Researcher: The target is a macro domain-containing protein from Bacillota: MDIRITFEDIFEIESDGLVFFSDNALLDEGSNSLIENAGERVLLPLSKVQGVATGDVKLIPGFDLKQLYIFLTVLPEDIESKLNQKLFKDSFKKIIELSKEYNLESIAINLNYLKERYGEYYIDCLNRVLRSDDYKFEDLIVFLCG

The starting minibinder is: MSERERVREEIAELYADYLFSLYYEAMSRLKRSGNASFEELREFRRRFFEEADRFIEEEVERELRRRQ

The predicted pose of the binder on its target:
Amino acid sequence: MDIRITFEDIFEIESDGLVFFSDNALLDEGSNSLIENAGERVLLPLSKVQGVATGDVKLIPGFDLKQLYIFLTVLPEDIESKLNQKLFKDSFKKIIELSKEYNLESIAINLNYLKERYGEYYIDCLNRVLRSDDYKFEDLIVFLCG
Amino acid sequence: MSERERVREEIAELYADYLFSLYYEAMSRLKRSGNASFEELREFRRRFFEEADRFIEEEVERELRRRQ
Repeated sequence: MDIRITFEDIFEIESDGLVFFSDNALLDEGSNSLIENAGERVLLPLSKVQGVATGDVKLIPGFDLKQLYIFLTVLPEDIESKLNQKLFKDSFKKIIELSKEYNLESIAINLNYLKERYGEYYIDCLNRVLRSDDYKFEDLIVFLCG
Repeated sequence: MSERERVREEIAELYADYLFSLYYEAMSRLKRSGNASFEELREFRRRFFEEADRFIEEEVERELRRRQ
């Protein structure tokens, strides 16, 4: 896994995929920013994110983004229990597997969202996926936008 | 919301998975070929959704006529 840390705006990164973390509300600042950059076509699939279980991932087109794809995923409320840590990791495992299936060479992840939601404890859970034996040799470039 | 707008939402929802599947396959094929730049992939995407919009409008017109 080729991990690159950047402070650029996630929507300006020329990656194949963008990871978007949804919640049930869909009315937060993050959703507005996605709609502004992706355009109105994103509204229909975004309105259906309530059908995405925690730890699952929905792939949709990137619409008007620089990115070609959007990964919609729902993360657990916290990562304190083993179950929630598994659900957190399951989301990223599915994103990596979908990236392989559709020949994506790069994805962008919003670290500010993860830090805001989980404090600094997200780092260990995220590294356990990206540096695992299953994925550590993958060619995928992961932009961590902070 | 007008009847046309309501029908458009229904038709878009009905065909969304189909149109997205076509997008994924076409984009994956273009990326695998190695012959398209990032800008060319984005231009293909733009044209794809223009055609998708036209398809949806044709289905909307068919459904409105069916409901008469």

How does it sit?

Modeller: Every structure and outcome here is computed, with nothing measured. Binder helix 1 lays Phe20, Tyr23, Tyr24 and Met27 across a patch around target Pro61 and Tyr69. Helix 2 follows the target loop from Phe63 to Leu68, and both helices form salt bridges.

Researcher: What does the binder mutation Lys31Asn do?

Modeller: Predicted binding is much weaker than for the start, our initial reference. This helix 1 lysine pairs with target Asp16 and Glu105, whereas asparagine only hydrogen-bonds to the target's Asn103 backbone. That acidic patch probably favors a positive charge.

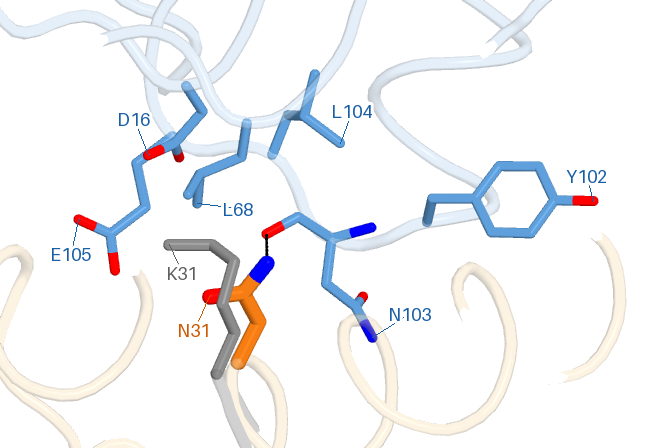
Lys31Asn near target Asp16, Asn103 and Glu105, with the old side chain gray, the new one orange and target residues blue. In every panel, a dashed line is a polar contact in that particular model; the discussion ignores those that don't recur across predictions.

Researcher: And Arg32Lys, next door?

Modeller: It is predicted to be harmless, with no real gain. Either side chain only grazes target Asn103, and the reference keeps arginine.

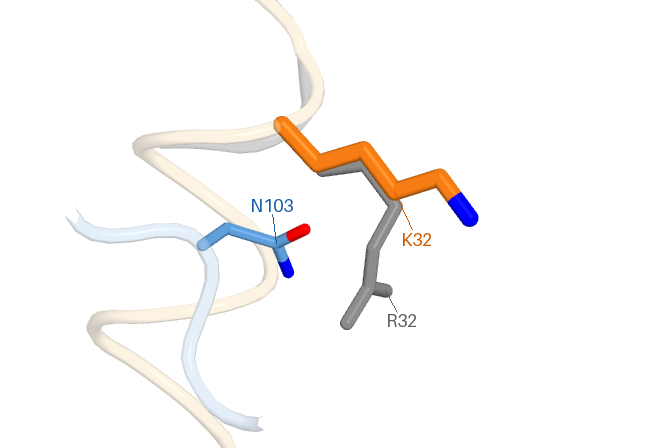
Arg32Lys beside target Asn103.

Researcher: What about Phe38His on helix 2?

Modeller: It is predicted to improve binding and becomes the reference. Histidine still rests against target Glu14 and Leu68, but trades packing on Ser15 and Lys66 for hydrogen bonds to Asp16 and the Lys66 backbone. A polar ring seems better suited to these charged loops.

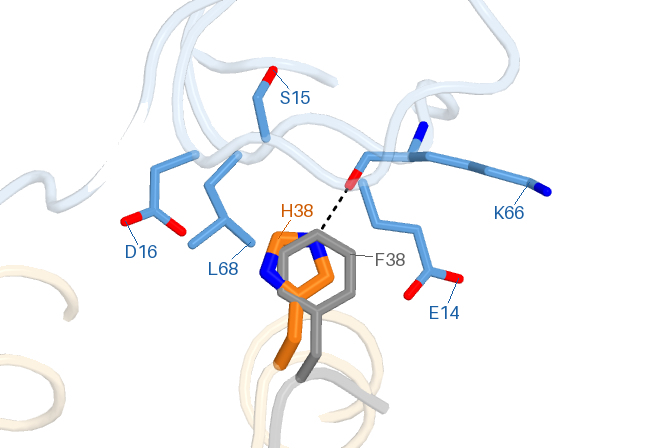
Phe38His among target Glu14, Asp16, Lys66 and Leu68.

Researcher: Tyr24Phe, on helix 1?

Modeller: The modelled interaction gets stronger, so this is carried forward too. The hydrogen bond to the target's Leu59 backbone goes, while the ring stays against Leu59, Ile60, Pro61, Tyr69 and Tyr102. Burying a hydroxyl in this hydrophobic patch may cost more than its bond repays.

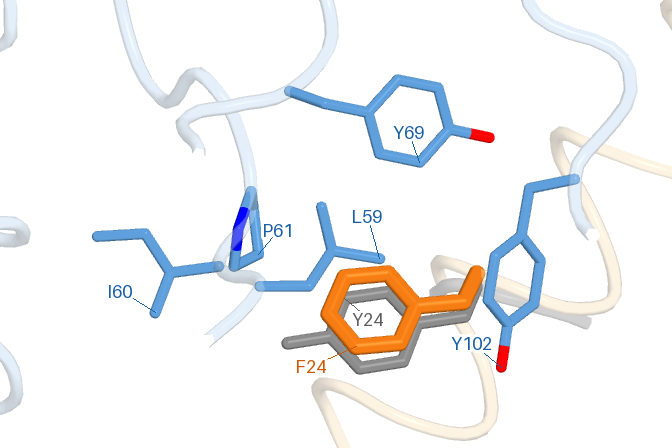
Tyr24Phe against target Leu59, Ile60, Pro61, Tyr69 and Tyr102.

Researcher: How do Tyr23Asp, Phe24Met and Ser28Ile fare together?

Modeller: They score far below the reference. Binder Asp23 only brushes target Pro61, losing tyrosine's contact with Tyr69 and its bond to the Leu68 backbone. Binder Met24 loses target Tyr102, and binder Ile28 drops the hydrogen bond to target Asn103. Removing two rings from helix 1 plausibly hurts, but no single mutation can be blamed.

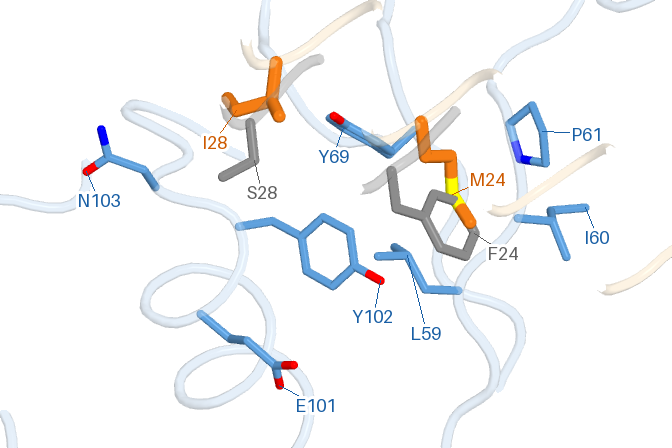
Phe24Met and Ser28Ile near target Pro61, Tyr69, Tyr102 and Asn103.

Researcher: What happens with Arg45Pro?

Modeller: It is predicted to impair binding. Arginine hydrogen-bonds to the target backbone at Phe63, Leu65 and Gln67. Proline cannot donate those bonds and may also distort helix 2.

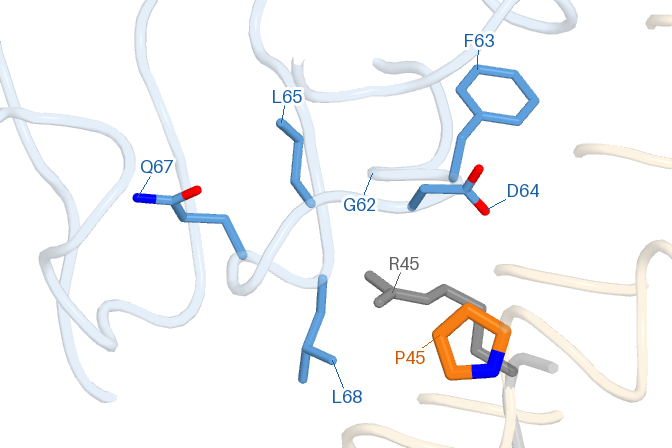
Arg45Pro facing target Phe63, Leu65 and Gln67.

Researcher: And the trial combining Glu13Gln, Tyr23Phe and Arg42Pro?

Modeller: The modelled interaction gets much weaker. Binder residue 13 touches target Leu44 either way, but binder Phe23 lacks the hydroxyl that bonded to the target's Leu68 backbone. Proline gives up arginine's salt bridge to target Glu14 and contact with Lys66, and may bend helix 2. Their effects cannot be separated here.

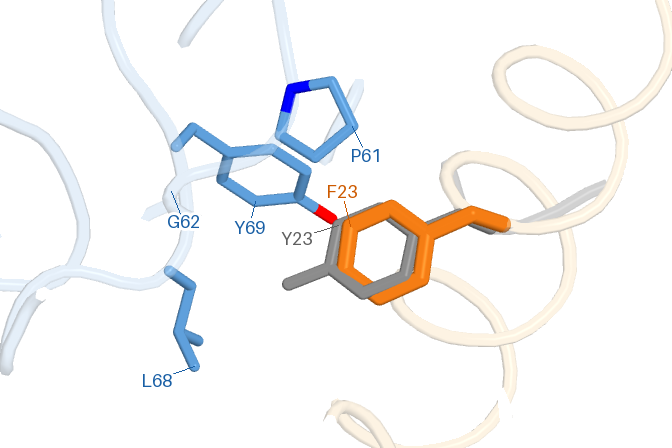
Tyr23Phe beside target Pro61, Leu68 and Tyr69.

Researcher: Ser28Asn?

Modeller: Predicted binding is about unchanged, so the reference stands. Asparagine keeps serine's contacts with target Tyr102 and Asn103 and adds a hydrogen bond to the Glu101 backbone, which may merely replace one with water.

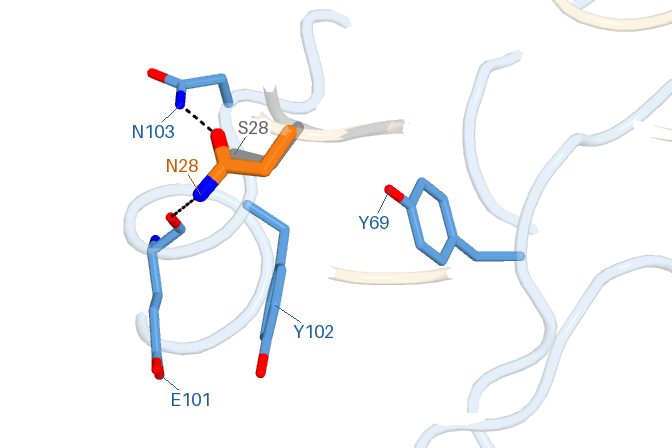
Ser28Asn near target Glu101, Tyr102 and Asn103.

Researcher: What does Asp53Tyr do on helix 2?

Modeller: It is predicted to be harmful. A salt bridge with target Arg41 becomes simple packing, and binder Phe49 loses touch with that arginine. An acid appears to be its better partner.

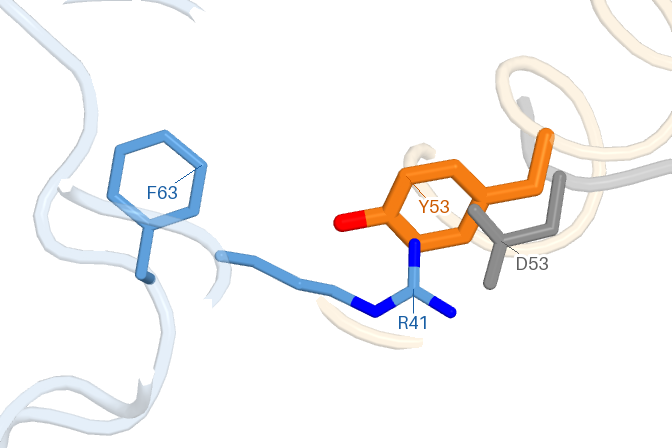
Asp53Tyr with target Arg41 and Phe63.

Researcher: How about Phe20Tyr, Ser28Asn and Arg45Lys?

Modeller: Predicted binding is stronger, and all three enter the reference. Binder Tyr20 covers target Pro45, Pro61 and Phe63 as before, and binder Asn28 again reaches the target's Glu101 backbone. Binder Lys45 preserves arginine's bonds to the target loop and adds contact with its Gly62. Ser28Asn alone made little difference, so the gain may come from either other mutation or from the combination.

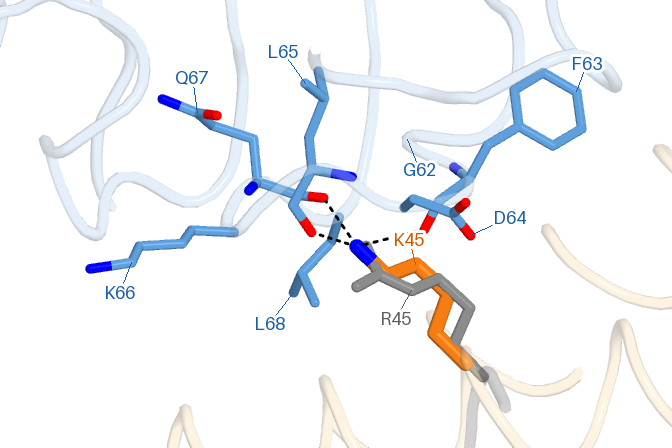
Arg45Lys facing target Gly62, Phe63, Leu65 and Gln67.

Researcher: Tyr20Asp, Phe24Tyr and Asp53Gly?

Modeller: Together they are predicted to impair binding severely. Binder Asp20 loses target Pro45 and Phe63, leaving a charge against nonpolar Pro61. The hydroxyl returns to binder position 24, and glycine forfeits the salt bridge with target Arg41. Each could contribute.

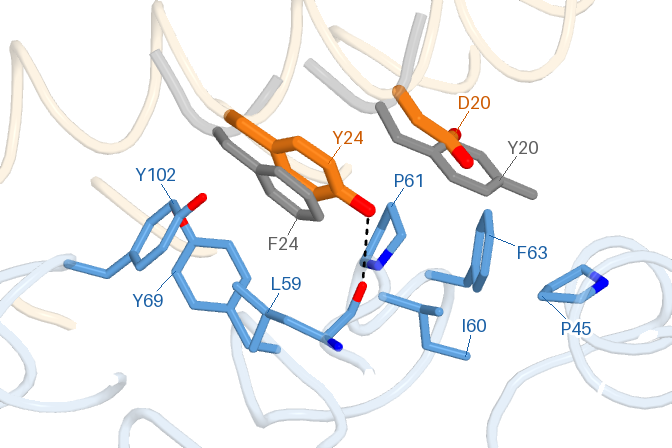
Phe24Tyr and Tyr20Asp near target Pro45, Leu59, Pro61 and Phe63.

Researcher: What of Met27Tyr on helix 1?

Modeller: It scores below the reference. Tyrosine keeps methionine's contacts with target Leu68 and Tyr69 and also reaches Leu104. However, binder Tyr20 loses target Pro45, and binder Asn28 its bond to target Glu101, so the bulkier ring may shift the helix.

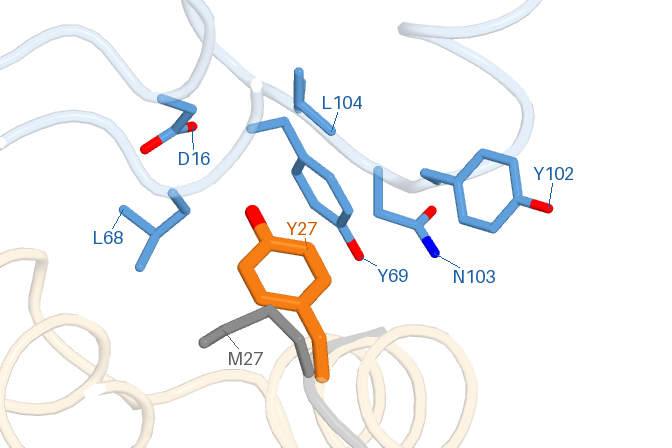
Met27Tyr among target Leu68, Tyr69 and Leu104.

Researcher: And Phe24Met alone?

Modeller: Predicted binding is weaker. Methionine touches the same target patch, though binder Glu13 loses target Lys48 and binder Asn28 loses target Glu101. A flat, rigid ring probably fits here better than a flexible chain.

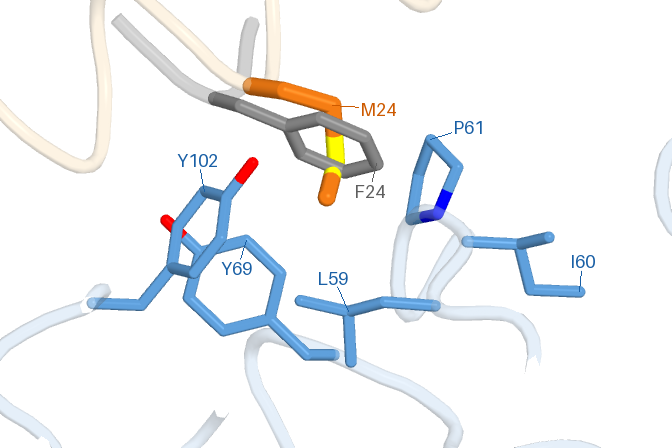
Phe24Met against target Leu59, Pro61, Tyr69 and Tyr102.

Researcher: What does reversing a charge with Glu13Arg do?

Modeller: It scores about level with the reference and is not kept. The salt bridge to target Lys48 gives way to packing against Leu44, suggesting that this helix 1 bridge is dispensable.

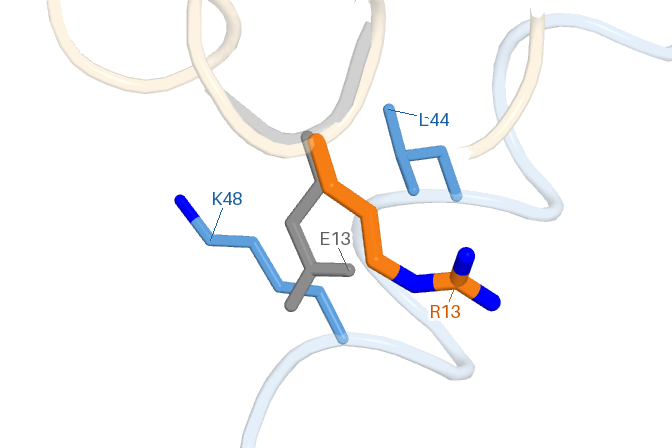
Glu13Arg beside target Leu44 and Lys48.

Researcher: Arg32Met, Phe49Val and Glu50Asp together?

Modeller: The modelled interaction gets weaker. Binder Met32 settles against target Asn103 and binder Asp50 gains a salt bridge to target Arg41, but binder Val49 and Phe24 both lose target Pro61. Losing the helix 2 ring may outweigh the gains, though this trial does not isolate it.

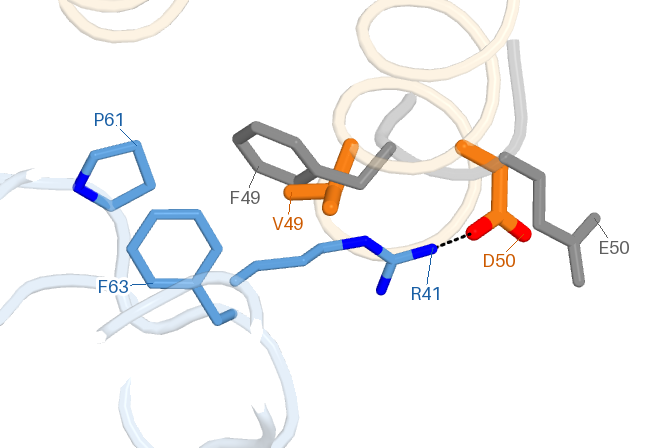
Phe49Val and Glu50Asp near target Arg41, Pro61 and Phe63.

Researcher: And Arg42Val?

Modeller: It is predicted to be neutral, and arginine stays. Valine loses the salt bridge to target Glu14 and only skims Lys66, while binder His38 regains contacts with target Lys66 and Leu68. Either the bridge matters little or that rearrangement compensates.

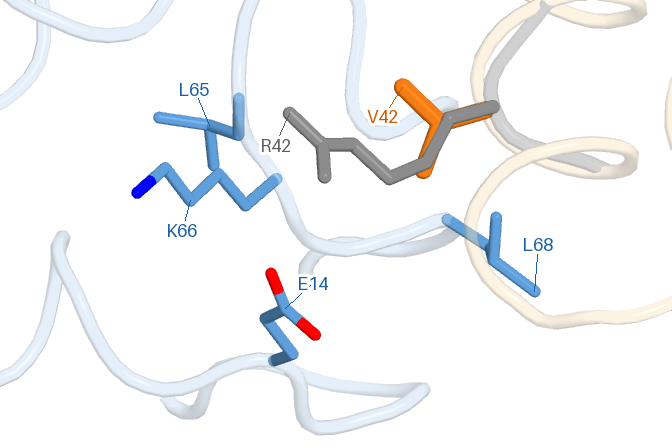
Arg42Val near target Glu14, Leu65, Lys66 and Leu68.

Researcher: Which design is best overall?

Modeller: The one carrying Phe20Tyr, Tyr24Phe, Ser28Asn, Phe38His and Arg45Lys. Its interface is confidently modelled, and predicted binding is far stronger than at the start. Its sequence is: MSERERVREEIAELYADYLYSLYFEAMNRLKRSGNASHEELREFKRRFFEEADRFIEEEVERELRRRQ

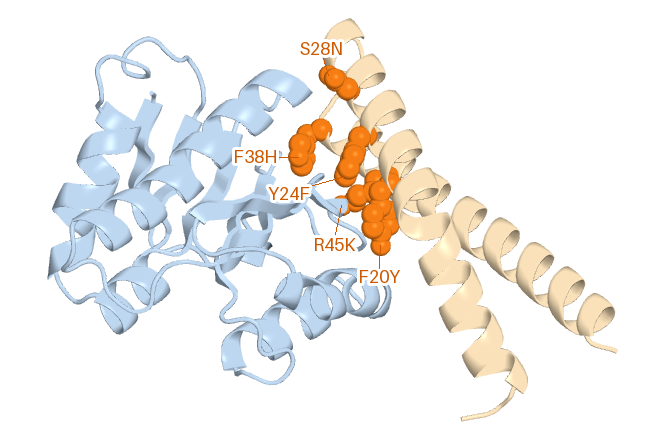
The final complex, with the target pale blue, the binder pale orange and side chains that differ from the start as orange spheres.

Researcher: So what does this target want from a binder?

Modeller: The predictions favor aromatic rings at binder positions 20, 23, 24 and 49, gathered around target Pro61. The evidence is clearest at 24, where phenylalanine beats tyrosine and methionine; the others changed only in combinations. Nearby, binder position 27 prefers methionine to tyrosine.

Around that core, they favor binder Lys31 facing target Asp16, binder Asp53 facing target Arg41, histidine at 38, and lysine or arginine at 45 to hydrogen-bond to the target's loop backbone. Binder positions 13, 28, 32 and 42 tolerate some change.

They disfavor removing the charges at 31 and 53 and, less certainly, putting aspartate in the aromatic core or proline in helix 2. An extra contact alone does not guarantee stronger predicted binding.